# A Nanobody Against a Helical Surface of a GrpB Family Protein

The surface covered by this nanobody lay near the C-terminus of its target, a GrpB family protein from Alphaproteobacteria. It was largely helical, with alanines and larger hydrophobic side chains set among several acidic residues and an arginine.

Target sequence: MERPDLPGQVVFRLHPDQGVARHAAVRLFECVEKDLRALLPASADVRHVGATAVAACLTKGDLDVVVRVEADAFADADRALAARFARNEGSKRTACFSSFEDSGTVPHLGIQLTVQGGADDCFHLLTDALSADPALVEAYNALKRRFDGEPMEAYREAKGAFIRDVLADQGI

Starting nanobody (VHH) sequence: QLQLVESGGGLVQAGGSMRLSCAASGSISTGAVGWHRQAPGKQRELVAAIYRDITYYDDSVKGRFTISRDNTKNTVYLQMNSLKVEDTAVYYCARTDLSNGGKSYWGQGTQVTVSS

Co-folded model of the target and the binder:
């Protein structure tokens, strides 16, 4: 049973057509990647990440992109991205991490700028782990189904715990 | 390096039950563990997975198989009930190690043979 949205509350919802969502994200990434590579130094590592980058992974439909740079390039990359994209005011900003978005694109675009080897240099690792492990993908999908129609904050907490568990696991 | 050892396989008549075990050399409390199977001439397929209290089952085994975990023993179980000849396969447990470039750890496999 689908629940209606509660007044004043953002609800997590899976995209109703997963194939359409993935195709749209891939097409947008092709354009965005070219723009980013023209904007950023050649050494920047630009990757499609998140659920739309992983076959069979359920998604709400956003395109997520990570830009990984060396520490001495972070300030310049941050300024270049800020001149082109809106900062994501709902996300943290540190000396080694910043977040940008474009809510005018279809799908919504999120860009995470990270320092290689820094505290937040993990988006590509999660994506790679999911791409290599169908059990992990199906566990993540089951988690998303449990929270479909629930408050976004509850989903983000459960998602965060899942991500921390996966990333903290050190070759047990 | 994480090691996984499957046990509990063998020969069973159709309609019977069997429980497989996957013992890990280290903690599995925070990761996802999957049971896979490979029948003769077929590709390996995911049968069930568990992450904390969240479970997944392939449609071919829903209602018949139950995956569970004992974190104090670092062991994942696959309880297989109402077994069919089609369930005959080598069963493997597997886990991905993110810290090692997403490399998967597989057990050696345990044979399950269901006779009619």
């Amino acid at each position: 049973m689908e629940r209606p949205d509660l007044p004043g509350q953002v609800v997590f919802r899976l995209h109703p057509d997963q194939g359409v969502a993935r195709h749209a994200a891939v097409r947008l990434f092709e354009c965005v990647e070219k723009d980013l590579r023209a904007l950023l130094p050649a050494s920047a590592d630009v990757r499609h990440v998140g659920a739309t980058a992983v076959a069979a992974c359920l998604t709400k439909g956003d395109l997520d992109v990570v830009v990984r740079v060396e520490a001495d390039a972070f300030a310049d990359a941050d300024r270049a991205l800020a001149a082109r994209f809106a900062r994501n005011e709902g996300s943290k900003r540190t000396a080694c991490f910043s977040s940008f978005e474009d809510s005018g694109t279809v799908p919504h675009l999120g860009i995470q700028l990270t320092v290689q080897g820094g505290a937040d240099d993990c988006f590509h690792l999660l994506t790679d782990a999911l791409s290599a492990d169908p059990a992990l993908v199906e566990a993540y999908n089951a988690l998303k189904r449990r929270f479909d129609g629930e408050p976004m904050e509850a989903y983000r907490e459960a998602k965060g715990a899942f991500i921390r568990d996966v990333l903290a696991d050190q070759g047990i | 390096q994480l090691q996984l050892v499957e046990s509990g396989g063998g020969l069973v008549q159709a309609g019977g039950s069997m429980r497989l075990s996957c013992a890990a050399s280290g903690s599995i409390s925070t990761g996802a563990v999957g049971w896979h199977r490979q029948a003769p001439g077929k590709q390996r397929e995911l049968v069930a997975a568990i992450y904390r209290d969240i479970t997944y089952y392939d449609d071919s085994v829903k209602g018949r198989f139950t995956i569970s975990r004992d974190n104090t023993k670092n062991t994942v179980y696959l309880q297989m009930n109402s077994l069919k000849v089609e369930d005959t396969a080598v069963y493997y447990c597997a886990r991905t190690d993110l810290s090692n470039g997403g490399k998967s750890y597989w057990g050696q496999g345990t044979q399950v043979t269901v006779s009619s």

Nothing was measured at the bench, and every structure and binding effect was a computational prediction. Residues were numbered sequentially along each chain, without an antibody numbering scheme. Each mutant was built from, and compared with, the best design so far, called the template.

## CDR1 and CDR2 against the helices

The replacement A32W enlarged a CDR1 alanine that rested on target Leu136. Next to the template, the variant was predicted to bind far worse. No reliable bound arrangement emerged, so the cause could only be inferred: a position lying so close to a helix probably lacked room for an indole ring.

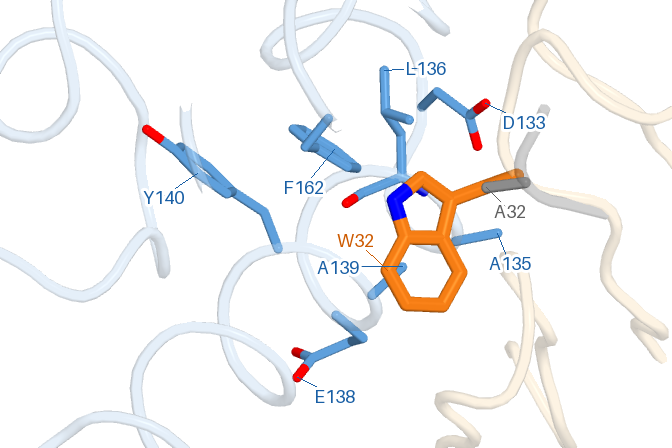
A32W laid onto the template's pose, with the old side chain in gray, the new one in orange, and target residues including Leu136, Ala139 and Phe162 in blue. Dashes in these pictures mark polar contacts in a single prediction; some don't hold up in repeat predictions, and the text doesn't count them.

G34W placed tryptophan at a CDR1 glycine that just grazed target Ala135. Following this replacement, the complex showed severely impaired predicted binding and could not be modelled with confidence. Glycine has no side chain, and that absence may have allowed the two proteins to approach closely.

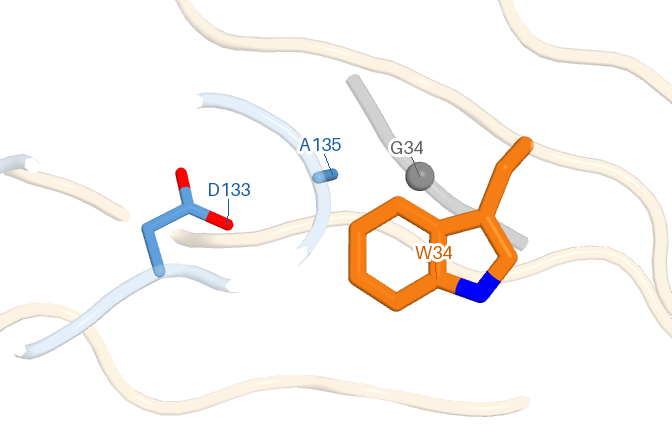
G34W near target Asp133 and Ala135.

In CDR2, I54E substituted glutamate for an isoleucine lying against target Ala142 and Leu143. Checked in silico, it looked like a major downgrade, and the nanobody's placement became uncertain. Although target Arg146 was nearby, any attraction to it presumably failed to repay the loss of hydrophobic contact and the cost of drawing a carboxylate out of water.

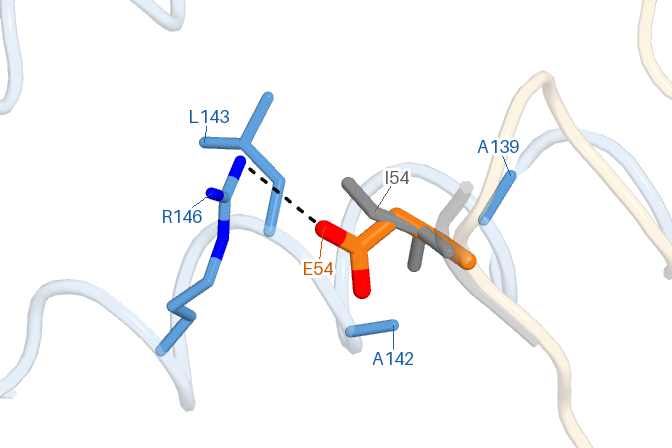
I54E beside target Ala142, Leu143 and Arg146.

Y51N+L98Y altered two loops. Tyr51 of CDR2 contacted target Ala139, Phe162 and Asp165, hydrogen-bonding to the aspartate, while Leu98 of CDR3 sat against target Leu125, Ala129 and Val166. The mutant was expected to bind far less avidly than the template, and it yielded no trustworthy complex. Either the loss of a ring at position 51 or the added bulk and polarity at position 98 could have been responsible.

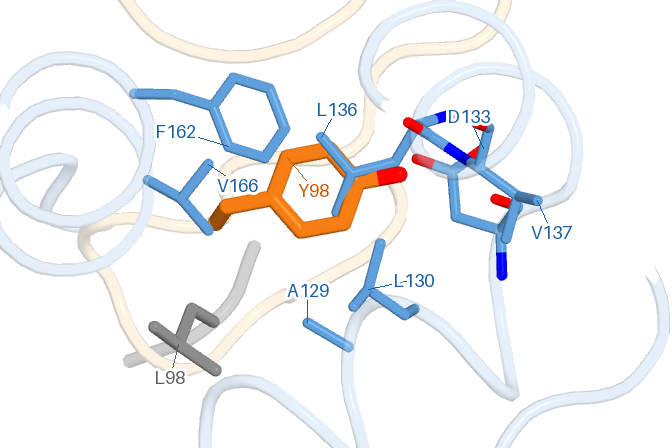
L98Y laid onto the template's pose among target Ala129, Leu130, Leu136 and Val166.

Y51R changed only that tyrosine, offering a positive charge in place of its hydrogen bond to target Asp165. The computed effect on binding, judged against the template, was a large reduction. No dependable model of the new contacts resulted. Arginine can pair with aspartate, but the outcome suggested that an aromatic ring against target Phe162 mattered more than complementary charge.

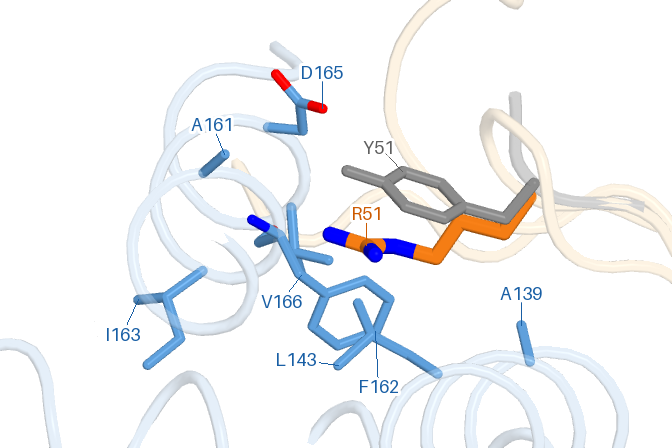
Y51R laid onto the template's pose near target Ala139, Phe162 and Asp165.

## CDR3 and the ends of the helices

R95W exchanged a CDR3 arginine that formed a salt bridge with target Asp169. Compared with the template, this variant was predicted to bind much more poorly, and its position on the target was unresolved. Tryptophan cannot supply the ion pair, and its rigid ring may also have fitted badly where a flexible chain had been.

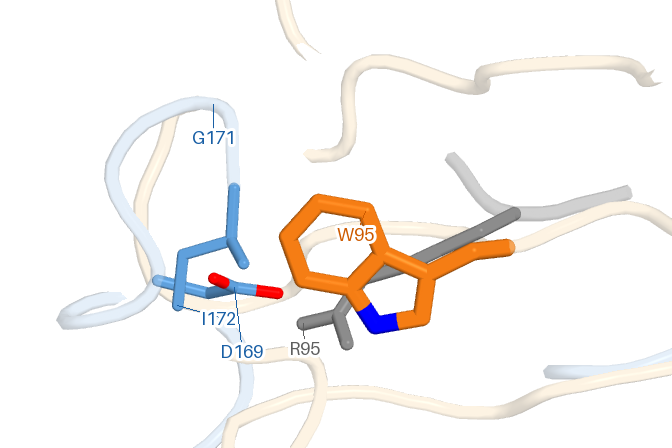
R95W laid onto the template's pose beside target Asp169, Gly171 and Ile172.

V33F+T96K replaced a CDR1 valine that brushed target Ala135 and a CDR3 threonine that lay against target Asp133, hydrogen-bonding to it through both side chain and backbone. After these replacements, computed binding was greatly impaired, with no convincing docked structure. Lysine was perhaps too long to reproduce threonine's close hydrogen bonding, although the phenylalanine could equally have disturbed the nanobody.

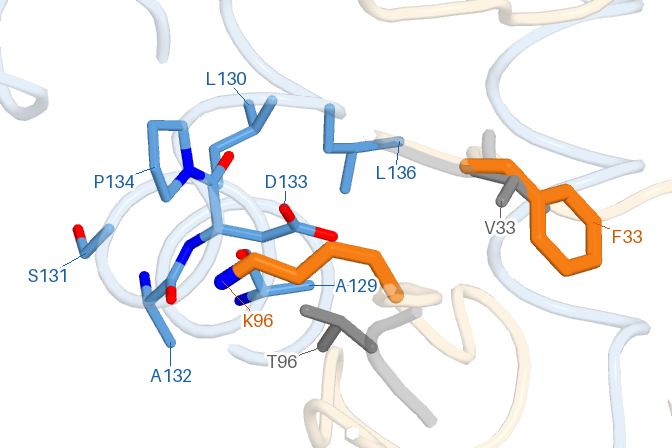
V33F+T96K laid onto the template's pose near target Ala129, Asp133 and Leu136.

S99R+S104L changed two CDR3 serines, the first touching target Gln170 and the second scarcely reaching target Ala132. In silico, the pair looked like a substantial upgrade, and this mutant became the template. Arg99 hydrogen-bonded to the backbone of target Gln170, and Leu104 settled against target Asp133.

Unchanged binder residues gained contacts too: framework His36 met target Pro134, the Thr96 backbone hydrogen-bonded to target Gln170, and Leu98 reached target Ile172. The longer side chains apparently helped seat the nanobody against the target's loops, but neither replacement could be credited alone.

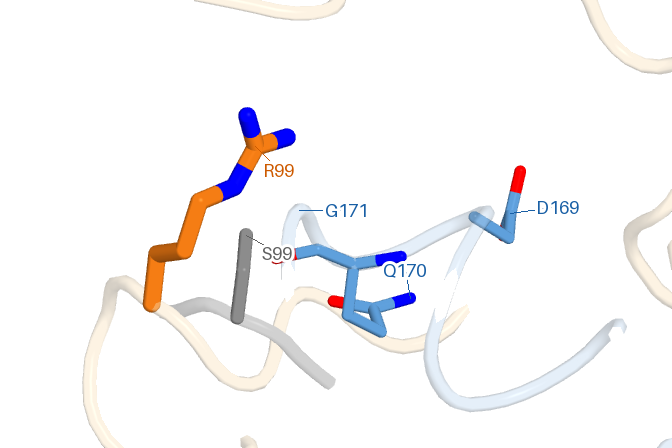
S99R beside target Asp169, Gln170 and Gly171.

L104R then put a positive charge where the new leucine met target Asp133. The mutant was expected to bind less avidly than the template, so leucine stayed. Arg104 touched target Asp133 and Pro134 but formed no salt bridge. Meanwhile, binder His36, Thr96 and Leu98 lost their respective contacts with target Pro134, Ala129 and Ile172. The arginine seemed to have unsettled the surrounding interface without earning an ion pair in return.

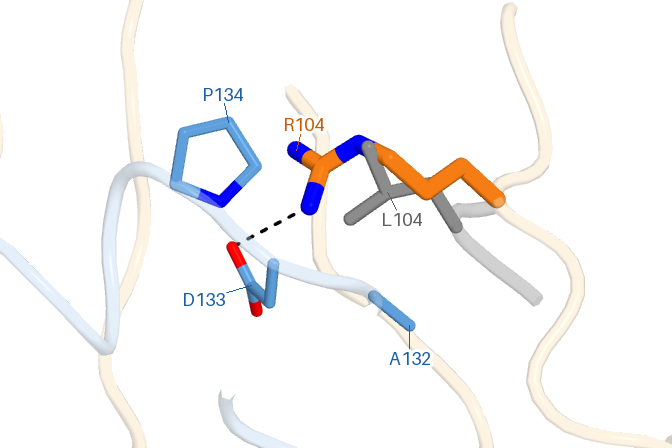
L104R beside target Ala132, Asp133 and Pro134.

## The CDR2 face

Y51W enlarged the aromatic residue that, in this template, contacted target Phe162 and hydrogen-bonded to target Asp165. Its predicted effect on binding was roughly neutral, and tyrosine was retained. Trp51 preserved those interactions and also reached target Leu143 and Ala161, while binder Thr30 gained a hydrogen bond to target Asp169. Either ring, each bearing a hydrogen-bond donor, appeared to satisfy the site, and the extra contacts brought no evident benefit.

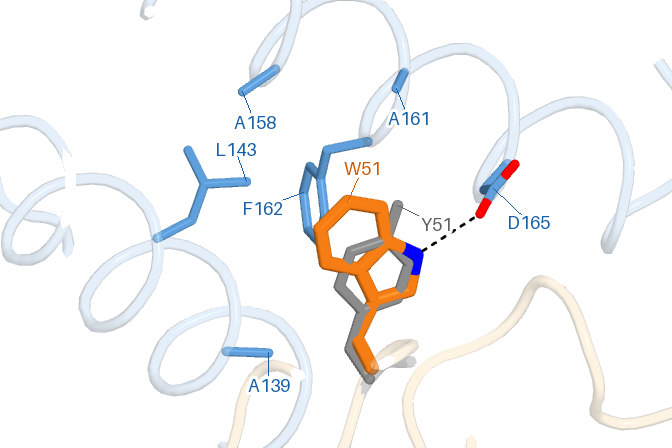
Y51W among target Leu143, Ala161, Phe162 and Asp165.

A49Y introduced a ring where a CDR2 alanine met target Ala135. Relative to the template, the variant was predicted to bind far worse and could not be placed reliably. Two facing alanines imply closely spaced backbones, so tyrosine probably forced the surfaces apart.

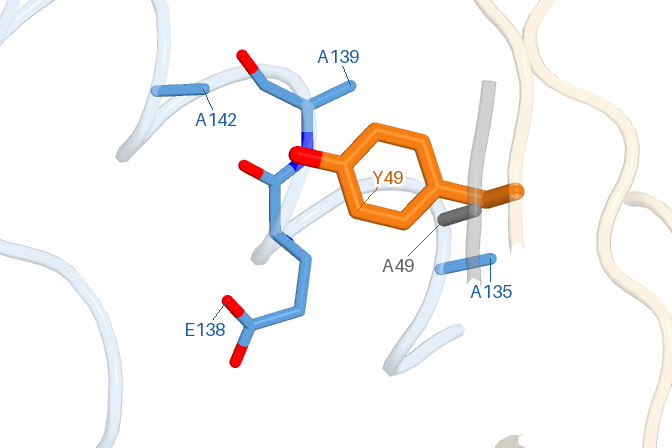
A49Y near target Ala135, Glu138 and Ala139.

Y51R+L104F replaced the tyrosine beside target Phe162 and Asp165 together with the CDR3 leucine on target Asp133. Following these changes, predicted binding was sharply impaired, and no credible complex was found. Y51R alone had been similarly damaging in the starting design and could account for the result, leaving the effect of Phe104 unknown.

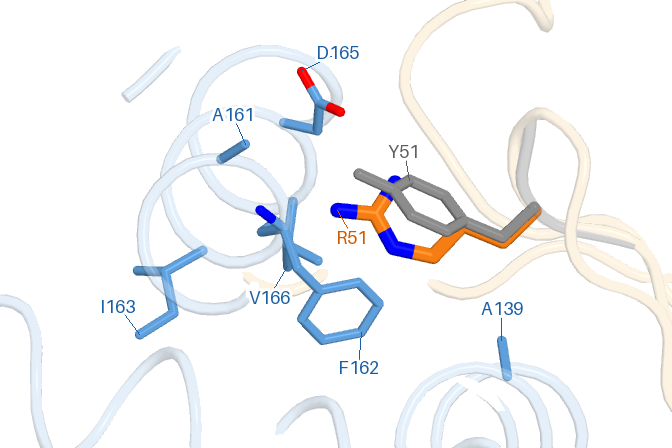
Y51R from the double mutant, laid onto the template's pose near target Ala161, Phe162 and Asp165.

## CDR1 and its neighbours along the C-terminal helix

G31L added a side chain to a CDR1 glycine in marginal contact with target Asp169. Examined computationally, it made little difference to binding and was not carried forward. Leu31 leaned on target Asp169, but binder Leu98 lost touch with target Ile172, so gain and loss may have cancelled.

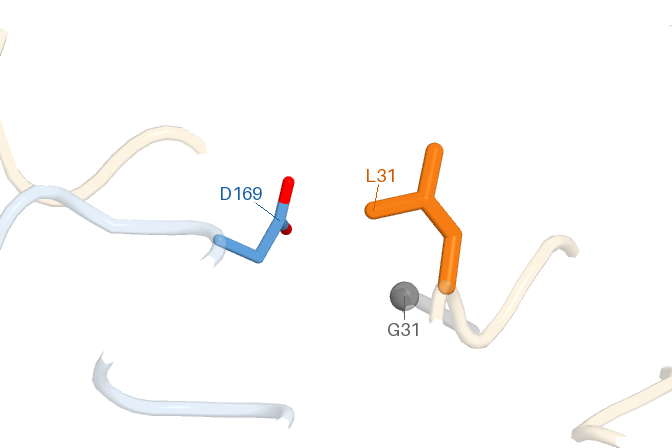
G31L beside target Asp169.

T30R replaced the adjacent threonine, which rested on target Asp165. The mutant was expected to bind about as avidly as the template, which was kept. Arg30 formed a salt bridge with target Asp165 and extended to target Ala168 and Asp169. Binder Arg52 had paired with Asp165 from the outset, so another positive partner perhaps added little.

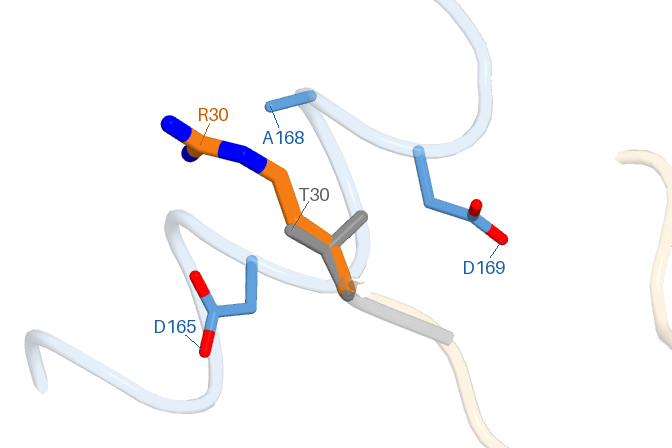
T30R beside target Asp165, Ala168 and Asp169.

Y51N+D97R shortened the tyrosine contacting target Phe162 and Asp165, and reversed the charge of a CDR3 aspartate that only skimmed target Gln170. Judged against the template, the effect was a large reduction in predicted binding, with no well-defined interface. Both mutants containing Asn51 had thus fared badly. This pointed to the missing ring, although Y51N was never examined alone.

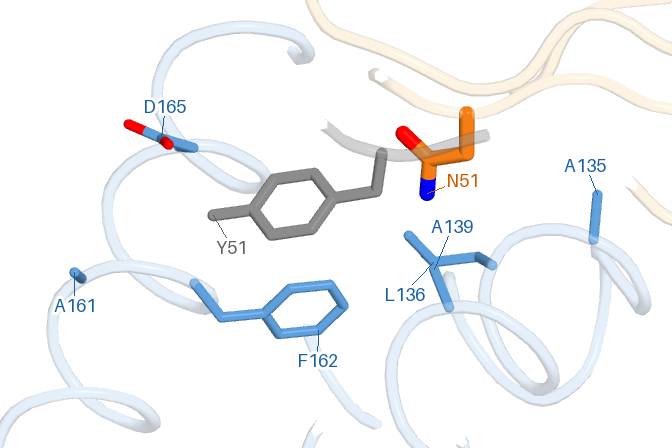
Y51N near target Ala139, Phe162 and Asp165.

A32P substituted proline for the CDR1 alanine on target Leu136. Next to the template, the variant was predicted to bind better, and it was adopted. Pro32 kept that contact and added target Ala139 and Phe162. Binder Thr30 gained a hydrogen bond to the backbone of target Asp165 and another, through its own backbone, to target Asp169, while binder Thr96 lost its backbone bond to target Asp133. Proline's compact ring plausibly filled a hollow too small for tryptophan, and its restricted backbone may have steadied the loop.

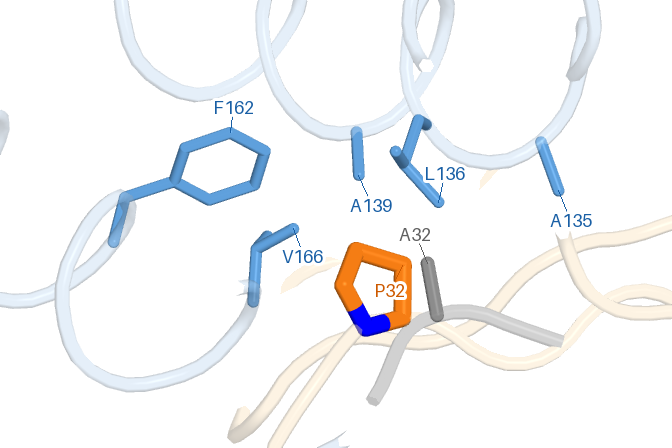
A32P among target Leu136, Ala139 and Phe162.

## The interface as a whole

The best design overall carried A32P+S99R+S104L. Its interface was modelled with confidence, and it was predicted to bind far better than the starting nanobody.

Final sequence: QLQLVESGGGLVQAGGSMRLSCAASGSISTGPVGWHRQAPGKQRELVAAIYRDITYYDDSVKGRFTISRDNTKNTVYLQMNSLKVEDTAVYYCARTDLRNGGKLYWGQGTQVTVSS

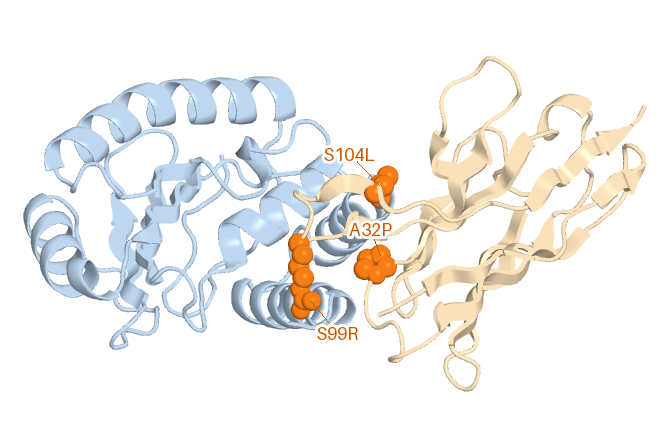
The whole final complex, with the target in pale blue, the binder in pale orange, and side chains differing from the start as orange spheres.

The predictions favored compact binder residues against the target helix bearing Ala135, Leu136 and Ala139: proline at position 32, glycine at 34 and alanine at 49. Beside these, they favored an aromatic hydrogen-bond donor at 51, facing target Phe162 and Asp165, and hydrophobic isoleucine at 54, facing target Ala142 and Leu143.

Around this nonpolar centre, the favored design paired binder Arg95 with target Asp169 and binder Thr96 with target Asp133. It also retained salt bridges from binder Arg52 and Asp53 to target Asp165 and Arg146, respectively, although these were never varied. In CDR3, it kept Leu98 against target Ala129 and combined Arg99 with Leu104, of which only the leucine remained among the final model's main contacts.

The predictions argued against large aromatics at binder positions 32, 34 and 49, against losing the ring at 51 or the salt bridge at 95, and against placing a charge at 51, 54 or 104 merely because an opposite charge lay nearby. On this surface, they favored side chains sized to the available space, with the existing charge pairs left intact.